A methionine, with its flexible, greasy side chain, sits among isoleucines and polar residues on a helix of TrkA, a bacterial protein of the Trk potassium uptake system. What does a nanobody need to fit a surface like this?

The target sequence: MRIVIVGCGRVGAKLAADFADEGHQVSVVDLRQTAFRRLPQGFRGQLVLGTGIDEDVLRNAGIQEADVFIAVTDNDNTNIMAAQIAQVIYQVPKVILRIYDPERAEIYRDLGLTVICPTRTVSEMIEEAVRNHVASGESR

The starting nanobody: QVQLQESGGGLVQPGGSLRLSCAASGSISSFFILGWYRQPPGKQREWVATILKSGSTYYADSVKGRFAISRDNAKNTVYLQMNDLKPEDTAVYYCNAPSISSDSWGQGTQVTVSS

Predicted starting complex, target first:
């Protein structure tokens, strides 16, 4: 598959390395040249310096032929804008984005985007761990 | 945060025309993406049209050739001209203005196409 990843933070770099190791064609986009240092020495994907909301940057990253688009920057608004460009303009078949704000995550999930909301996921896991402790009668 | 208010919806016969307006509470000149979405009865919200800051326009296949999106930065307004309306175009229409610092949705305006 051809995969475009916007954001080369810890999550983006791990995804890029893992998918490249699986034999996918990976392009990684980040505003900061230094972000690419998170990628392993043998990384065989394409590095594209720029913003994920710039069409020229996205075209250089191969968005026109992309099977999957992933937006995992630290900015929910950037991720939303990049995902809308991928879905609406380039009609990428699979568009995945991270949104920290749970209310906004629900809105964009309803628009047919695959939204990962770490705030909801992590909070639910912690609540479950607390409730399991209480239910086990281990509190003293 | 910019507030958005849609207007111009109503009841229209098949083949008719409507012009929707989306008035912004502040400047839209710097917004990179402005769009119209719609939610048909009992269905999920779907994309209709997008206009970029550059002036480039994009449309869903179901409305190409019938709908036209435009923007008037001086009036802080986005328009959707809808021609040759069909019963399938019946929906609540929403405008959207995402930016780096905010993401705004309007309250919606009802469009009903029936004979």

Every structure here is predicted, and every effect on binding is a computed judgment of the modelled interface, with nothing measured. Numbering runs sequentially along each chain, not by an antibody scheme. Each candidate is built on the best design so far and compared with it, beginning with a nanobody that cannot be placed on TrkA with any confidence.

What does I33M + D103F do? It brings a predicted gain, and both substitutions carry forward. The nanobody now has a definite placement, with M33 in its CDR1 loop resting against target M81 and Q84. F103, in CDR3, only grazes target R104 and I107. Methionine's longer reach may help, though the two substitutions are not tested separately.

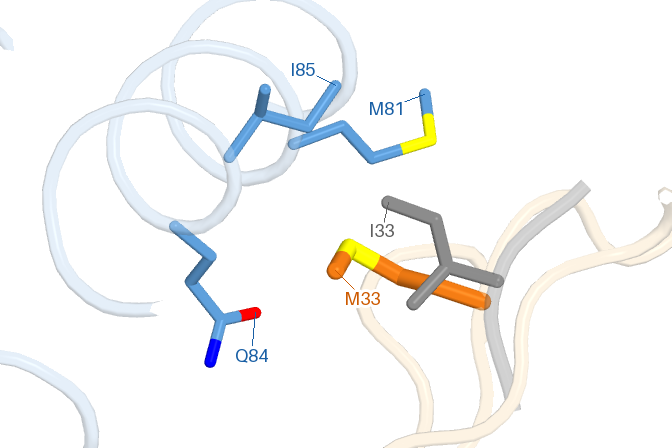
I33M beside target M81, Q84 and I85, with the old side chain gray, the new one orange and target residues blue. Dashes in these pictures mark polar contacts in a single prediction; the discussion ignores those that don't recur across predictions.

How does Y58D + I100L fare? It is predicted to bind worse and is dropped. Beforehand, Y58 in CDR2 lies against target I89 and binder I100 brushes target R104; afterward, the whole placement is uncertain. Putting a charge where a ring met a hydrophobic side chain is one plausible cost.

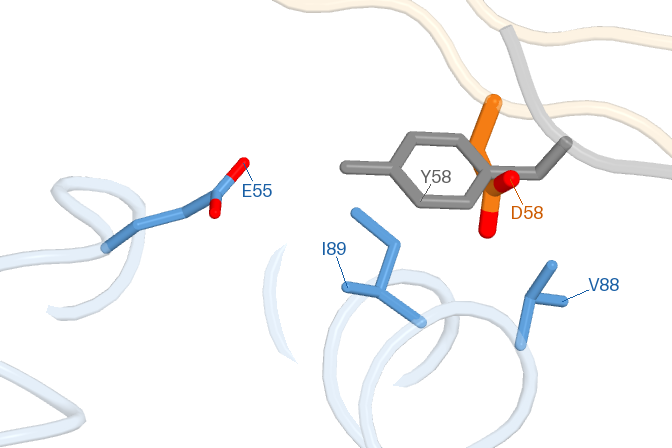
Y58D near target E55, V88 and I89.

What about I100S + F103D, which restores the original aspartate? This candidate is superior by the score and becomes the best design so far. The nanobody shifts, taking position 100 from the edge of target R104 to light contact with I53, N75, N77, T78 and M81. Where the phenylalanine did little, binder D103 forms a salt bridge with target R104 and both touches and hydrogen-bonds to Y108.

Binder F32 and T50 also find new contacts, while binder M33 and P98 loosen from target M81 and I80, respectively. The charge pairing looks favorable, but cannot take sole credit amid so much movement.

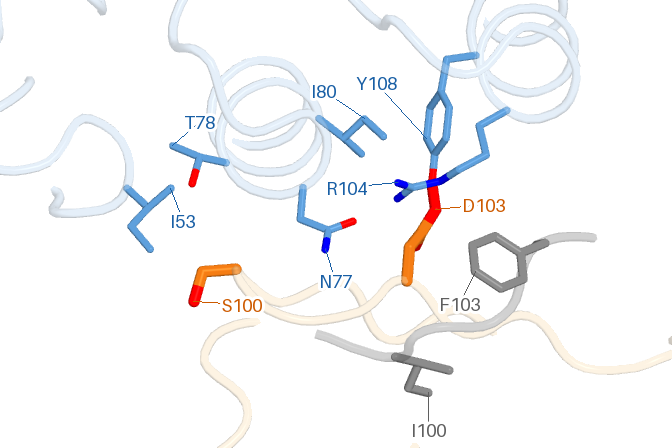
F103D and I100S, with the old binder laid onto the new pose, near target N77, T78, R104 and Y108.

What happens with Y58D + D103S? The result is a large predicted loss, so the previous design stays. Binder Y58 had covered target V88 and I89, and D103 had held target R104 and Y108. With both replaced, no reliable binding arrangement emerges, perhaps because a hydrophobic contact and a salt bridge go at once.

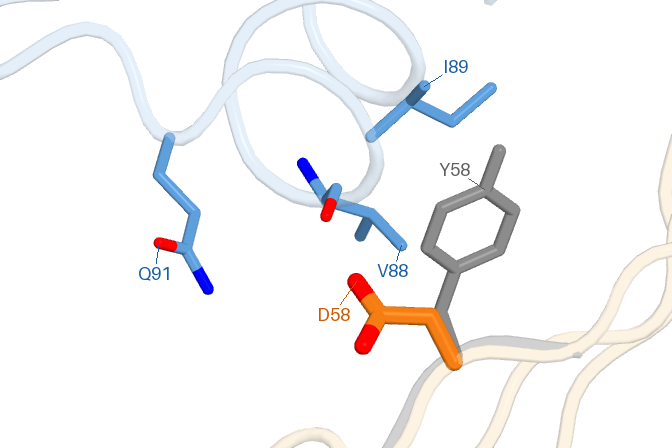
Y58D, superimposed on the earlier pose, near target V88, I89 and Q91.

How does CDR3 respond to P98W? The candidate is far inferior by the score and is discarded. Proline only skims target M81 and Q84, and with tryptophan the nanobody no longer docks convincingly. The rigid double ring may be too bulky here.

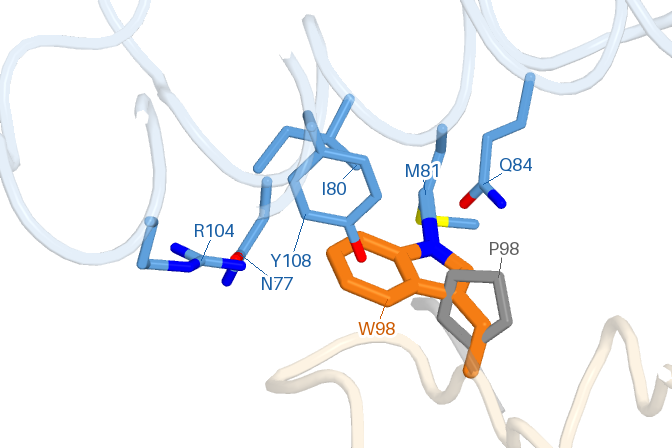
P98W among target N77, I80, M81 and Q84.

And P98I, at the same position? This is a large predicted gain, and I98 is kept. In place of proline's glancing touch, isoleucine settles against target N77, I80 and M81. CDR1 adjusts too: M33 engages target M81 and I85, and F32 trades target E55 and I89 for I53, while binder T50 leaves target V88. A medium-sized, branched hydrophobic side chain seems to fill this space without crowding it.

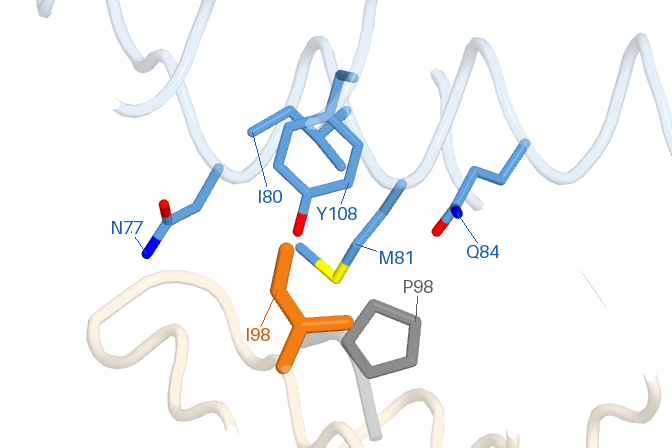
P98I among target N77, I80, M81 and Q84.

What does L52V do in CDR2? It is expected to reduce affinity sharply, so leucine stays. L52 only lightly touches target E55 and I89, whereas valine presses on I89. Meanwhile, binder F32 and M33 give up target I53, M81 and I85 for V88 and I89. The shorter side chain may let CDR1 slide away from a better seat around the target's methionine.

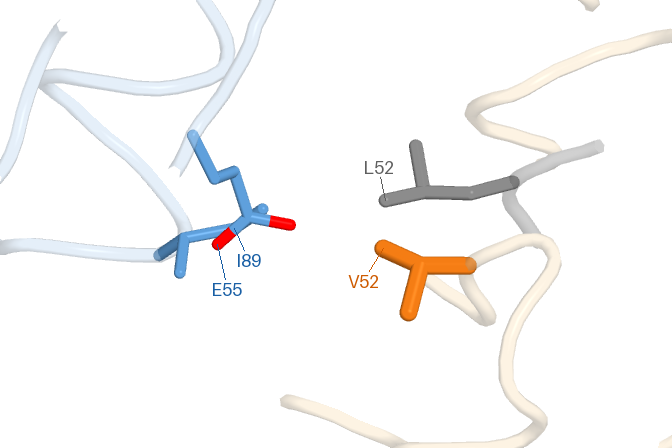
L52V beside target E55 and I89.

Where does F32G + Y58R lead? It is predicted to bind far worse and is set aside. Binder F32 had covered target I53, M81 and I85, but glycine scarcely reaches M81. R58 still lies against target I89, as the tyrosine did. In CDR3, I98 and S99 lose their hold on target N77, although S101 gains a backbone hydrogen bond there. Stripping the side chain from position 32 is a plausible cause, but the arginine may contribute.

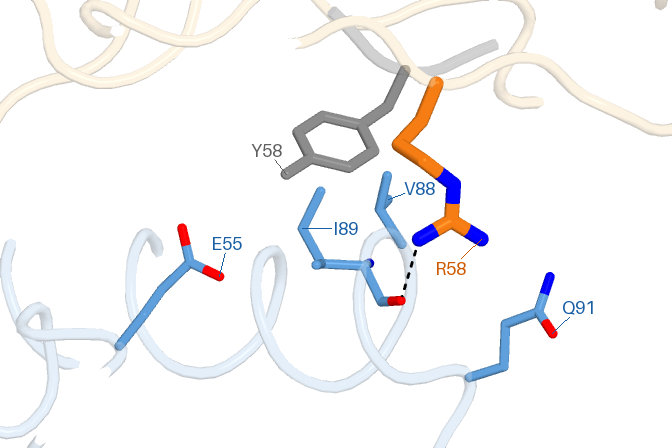
Y58R near target E55, V88, I89 and Q91.

What comes of F32D + M33W in CDR1? The pair is expected to enhance affinity, and both substitutions join the best design so far. D32 keeps the phenylalanine's contacts with target I53 and M81, though not I85, and W33 spreads a broader surface over the same M81, Q84 and I85 that methionine touched. Binder L52 and Y58 now close on target E55, with Y58 donating a hydrogen bond. Binder Q44 loses target D110, and I98 loses target I80. The benefit could come from either substitution, possibly through the reseating of CDR2.

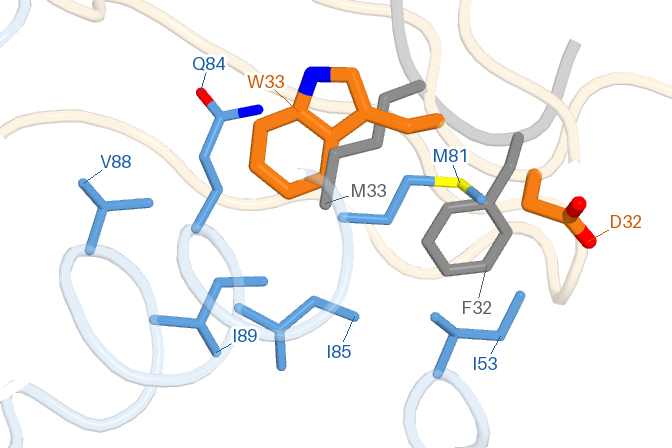
M33W and F32D near target I53, M81, Q84 and I85.

What is the effect of S99F in CDR3? A large predicted loss follows, and serine is retained. The backbone hydrogen bond from position 99 to target N77 survives, but its neighbors suffer: I98 comes away from target N77 and M81, and S100 loses its backbone bond to target N75. The ring appears to disturb how the loop lies.

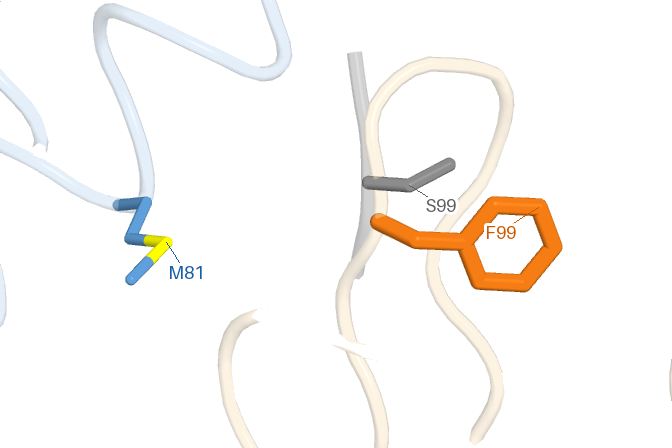
S99F near target M81.

What if the substitution is S99G instead? It is far inferior by the score and is also dropped. Again the backbone bond to target N77 persists while binder I98 loses target N77 and M81. Binder D103 sits less snugly on target R104, and a new backbone bond from S102 to target N77 does not compensate. Since both a larger and a smaller residue dislodge I98, serine probably helps maintain the loop's shape.

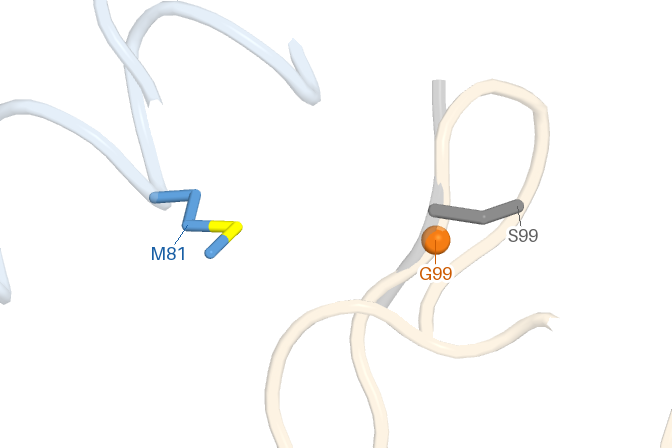
S99G near target M81.

How does I98W compare? It is predicted to bind far worse, leaving isoleucine in place. Tryptophan keeps the contacts with target N77 and M81, adds I53 and hydrogen-bonds to the N77 backbone. Elsewhere, however, binder D32, W33 and L52 lose target I53, I85 and E55, respectively. The big ring may make its own contacts at the expense of the other loops.

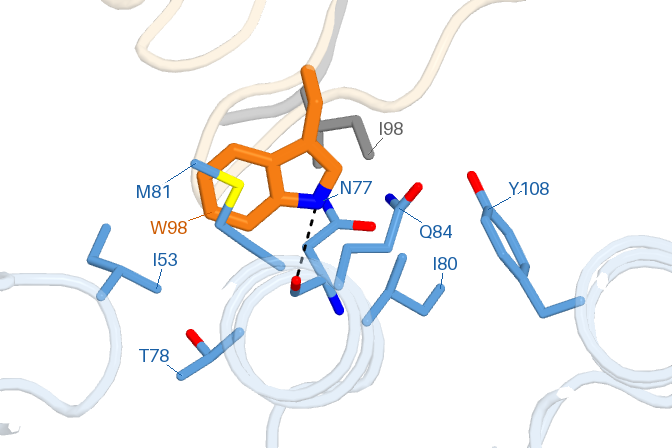
I98W among target I53, N77, I80 and M81.

What does swapping aromatic rings with W33Y do? It gives a predicted loss, so W33 remains. Tyrosine still meets target M81 and Q84 but misses I85, while binder L52 picks up target I89. Tryptophan's larger face seems better able to span this stretch of helix.

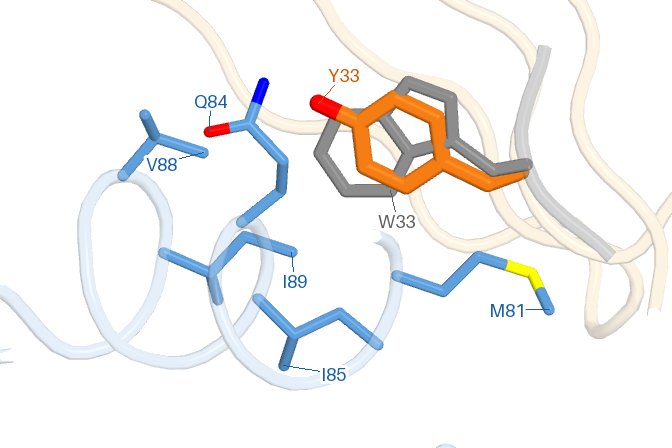
W33Y near target M81, Q84 and I85.

How about Y58M + S100G? Affinity is expected to fall steeply, and neither substitution is kept. Binder M58 lies against target I85 and I89 but has no hydroxyl to replace tyrosine's hydrogen bond to E55. Binder S100 had made backbone hydrogen bonds to target N75 and N77, whereas G100 holds no lasting contact. Glycine has the same backbone groups, so extra flexibility may explain their release. Either substitution could account for the result.

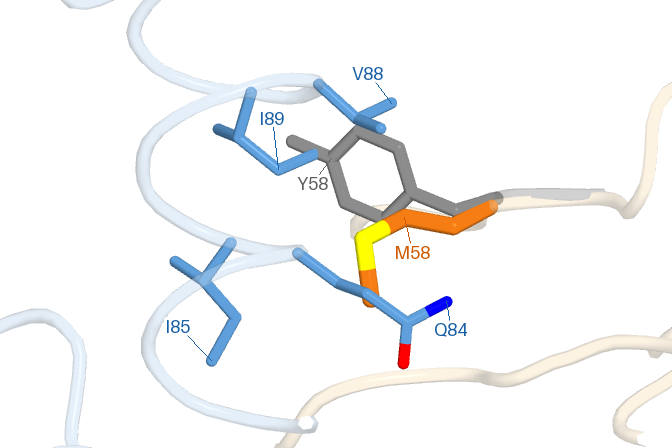
Y58M, with the old binder laid onto the new pose, near target Q84, I85, V88 and I89.

What happens when I98R + S101D puts two charges into CDR3? The candidate is inferior by the score and goes no further. Arginine keeps isoleucine's contact with target M81, exchanges N77 for I80 and Y108, and hydrogen-bonds to Q84 and Y108. Position 101 only brushes target N77 either way. Binder Y37 and Q44 gain contacts, but S99 loses its bond to target N77 and W105 leaves target I107. The new polar contacts may not repay the cost of partly burying a charge.

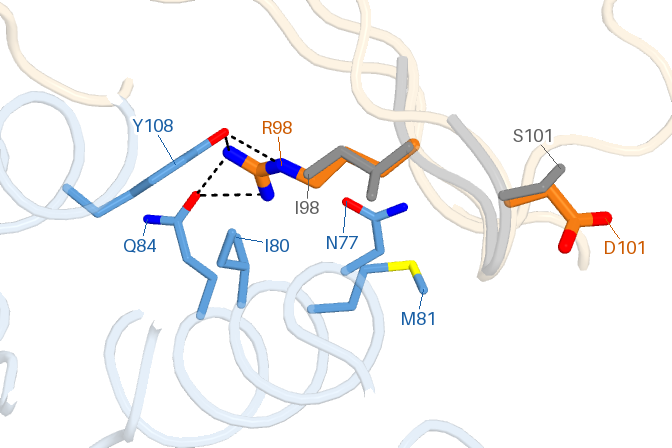
I98R and S101D near target N77, M81, Q84 and Y108.

What does L52I + Y58W do to CDR2? It is predicted to bind worse, so both original residues stay. I52 touches target E55 as leucine did. W58 keeps target I89 but loses both the contact and the hydrogen bond that tyrosine made with E55. That points toward the tyrosine's hydroxyl, although position 58 is not tested alone.

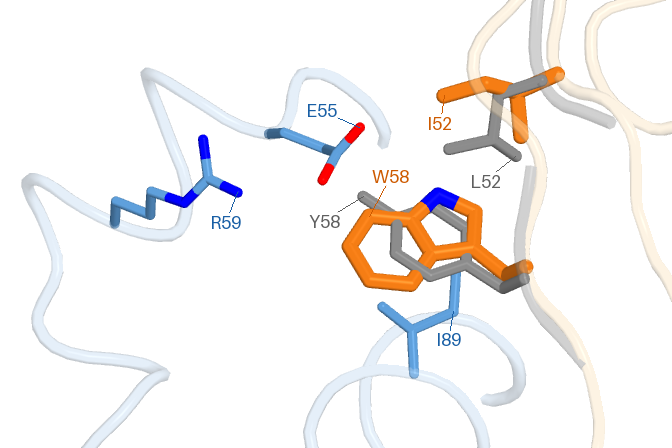
Y58W and L52I near target E55, R59 and I89.

What if W33A + I98W moves the tryptophan from CDR1 to CDR3? This is a large predicted loss, and the candidate is dropped. Binder W33 and I98 had both leaned on target M81 and its neighbors; now the nanobody has no dependable placement. Probably one loop loses a broad contact while the other gains awkward bulk.

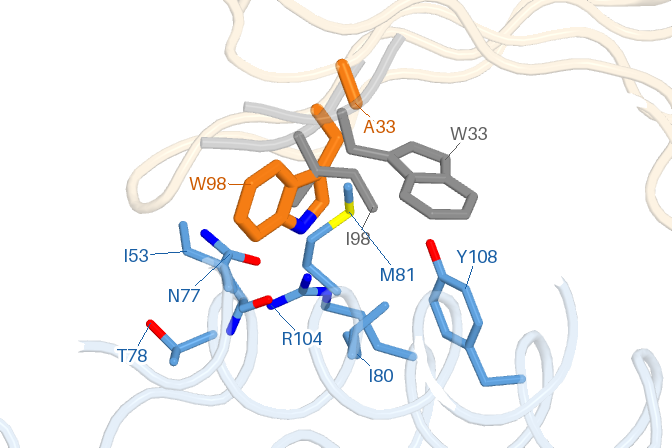
I98W and W33A near target I53, N77, I80 and M81.

And how does L52R + I98W turn out? It is inferior by the score, so the best design so far stands. Where leucine simply touched target E55, R52 forms a salt bridge with it and hydrogen-bonds to the backbone of target I53. W98 again adds target I53 and a bond to the N77 backbone. Binder W33 gains target V88 and I89, but D32 loses target I53 and M81, and Y58 loosens from target E55. The predicted loss is smaller than with I98W alone, suggesting that arginine helps in that setting.

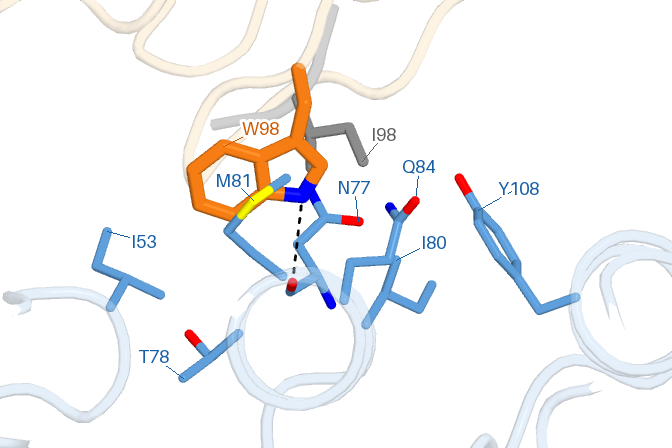
I98W among target I53, N77, T78 and M81.

The best design overall differs from the start by F32D + I33W + P98I + I100S. It is predicted to bind far better than the starting nanobody, with a confidently modelled interface.

Its sequence: QVQLQESGGGLVQPGGSLRLSCAASGSISSFDWLGWYRQPPGKQREWVATILKSGSTYYADSVKGRFAISRDNAKNTVYLQMNDLKPEDTAVYYCNAISSSSDSWGQGTQVTVSS

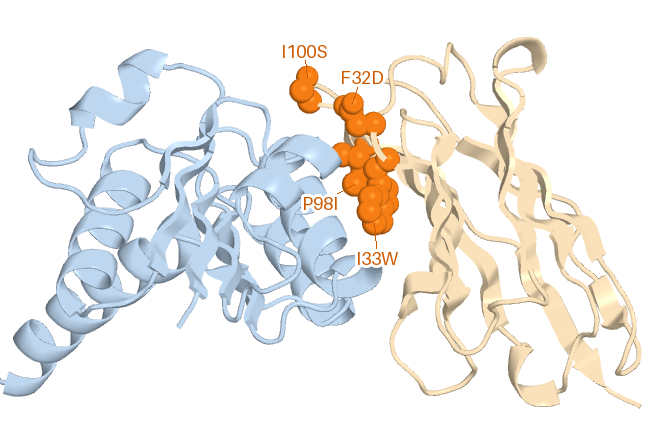
The final complex, with TrkA pale blue, the nanobody pale orange and the side chains that differ from the start as orange spheres.

So what does TrkA want from a binder? The predictions favor surrounding target M81 with well-sized hydrophobic side chains: a broad tryptophan at binder position 33 and a compact isoleucine at 98, the clearest single improvement. Beside them, aspartate or phenylalanine at 32 can reach target I53 and M81.

Around that center, they favor matched polar contacts. Binder serines at 99 and 100 present their backbone to target N77 and N75, and aspartate at 103 pairs with target R104 and Y108. Leucine at 52 and tyrosine at 58 meet target E55, with the tyrosine also covering I89. The nanobody's framework, never varied here, completes the interface: Y37, R45 and W105 gather around target L111, and W47 rests on target V88.

The predictions argue against tryptophan at binder position 98, phenylalanine or glycine at 99, valine at 52 and a smaller ring at 33. Every candidate replacing Y58 also falls behind, though always alongside another substitution. Above all, they favor side chains that fit without pulling their neighbors off the target.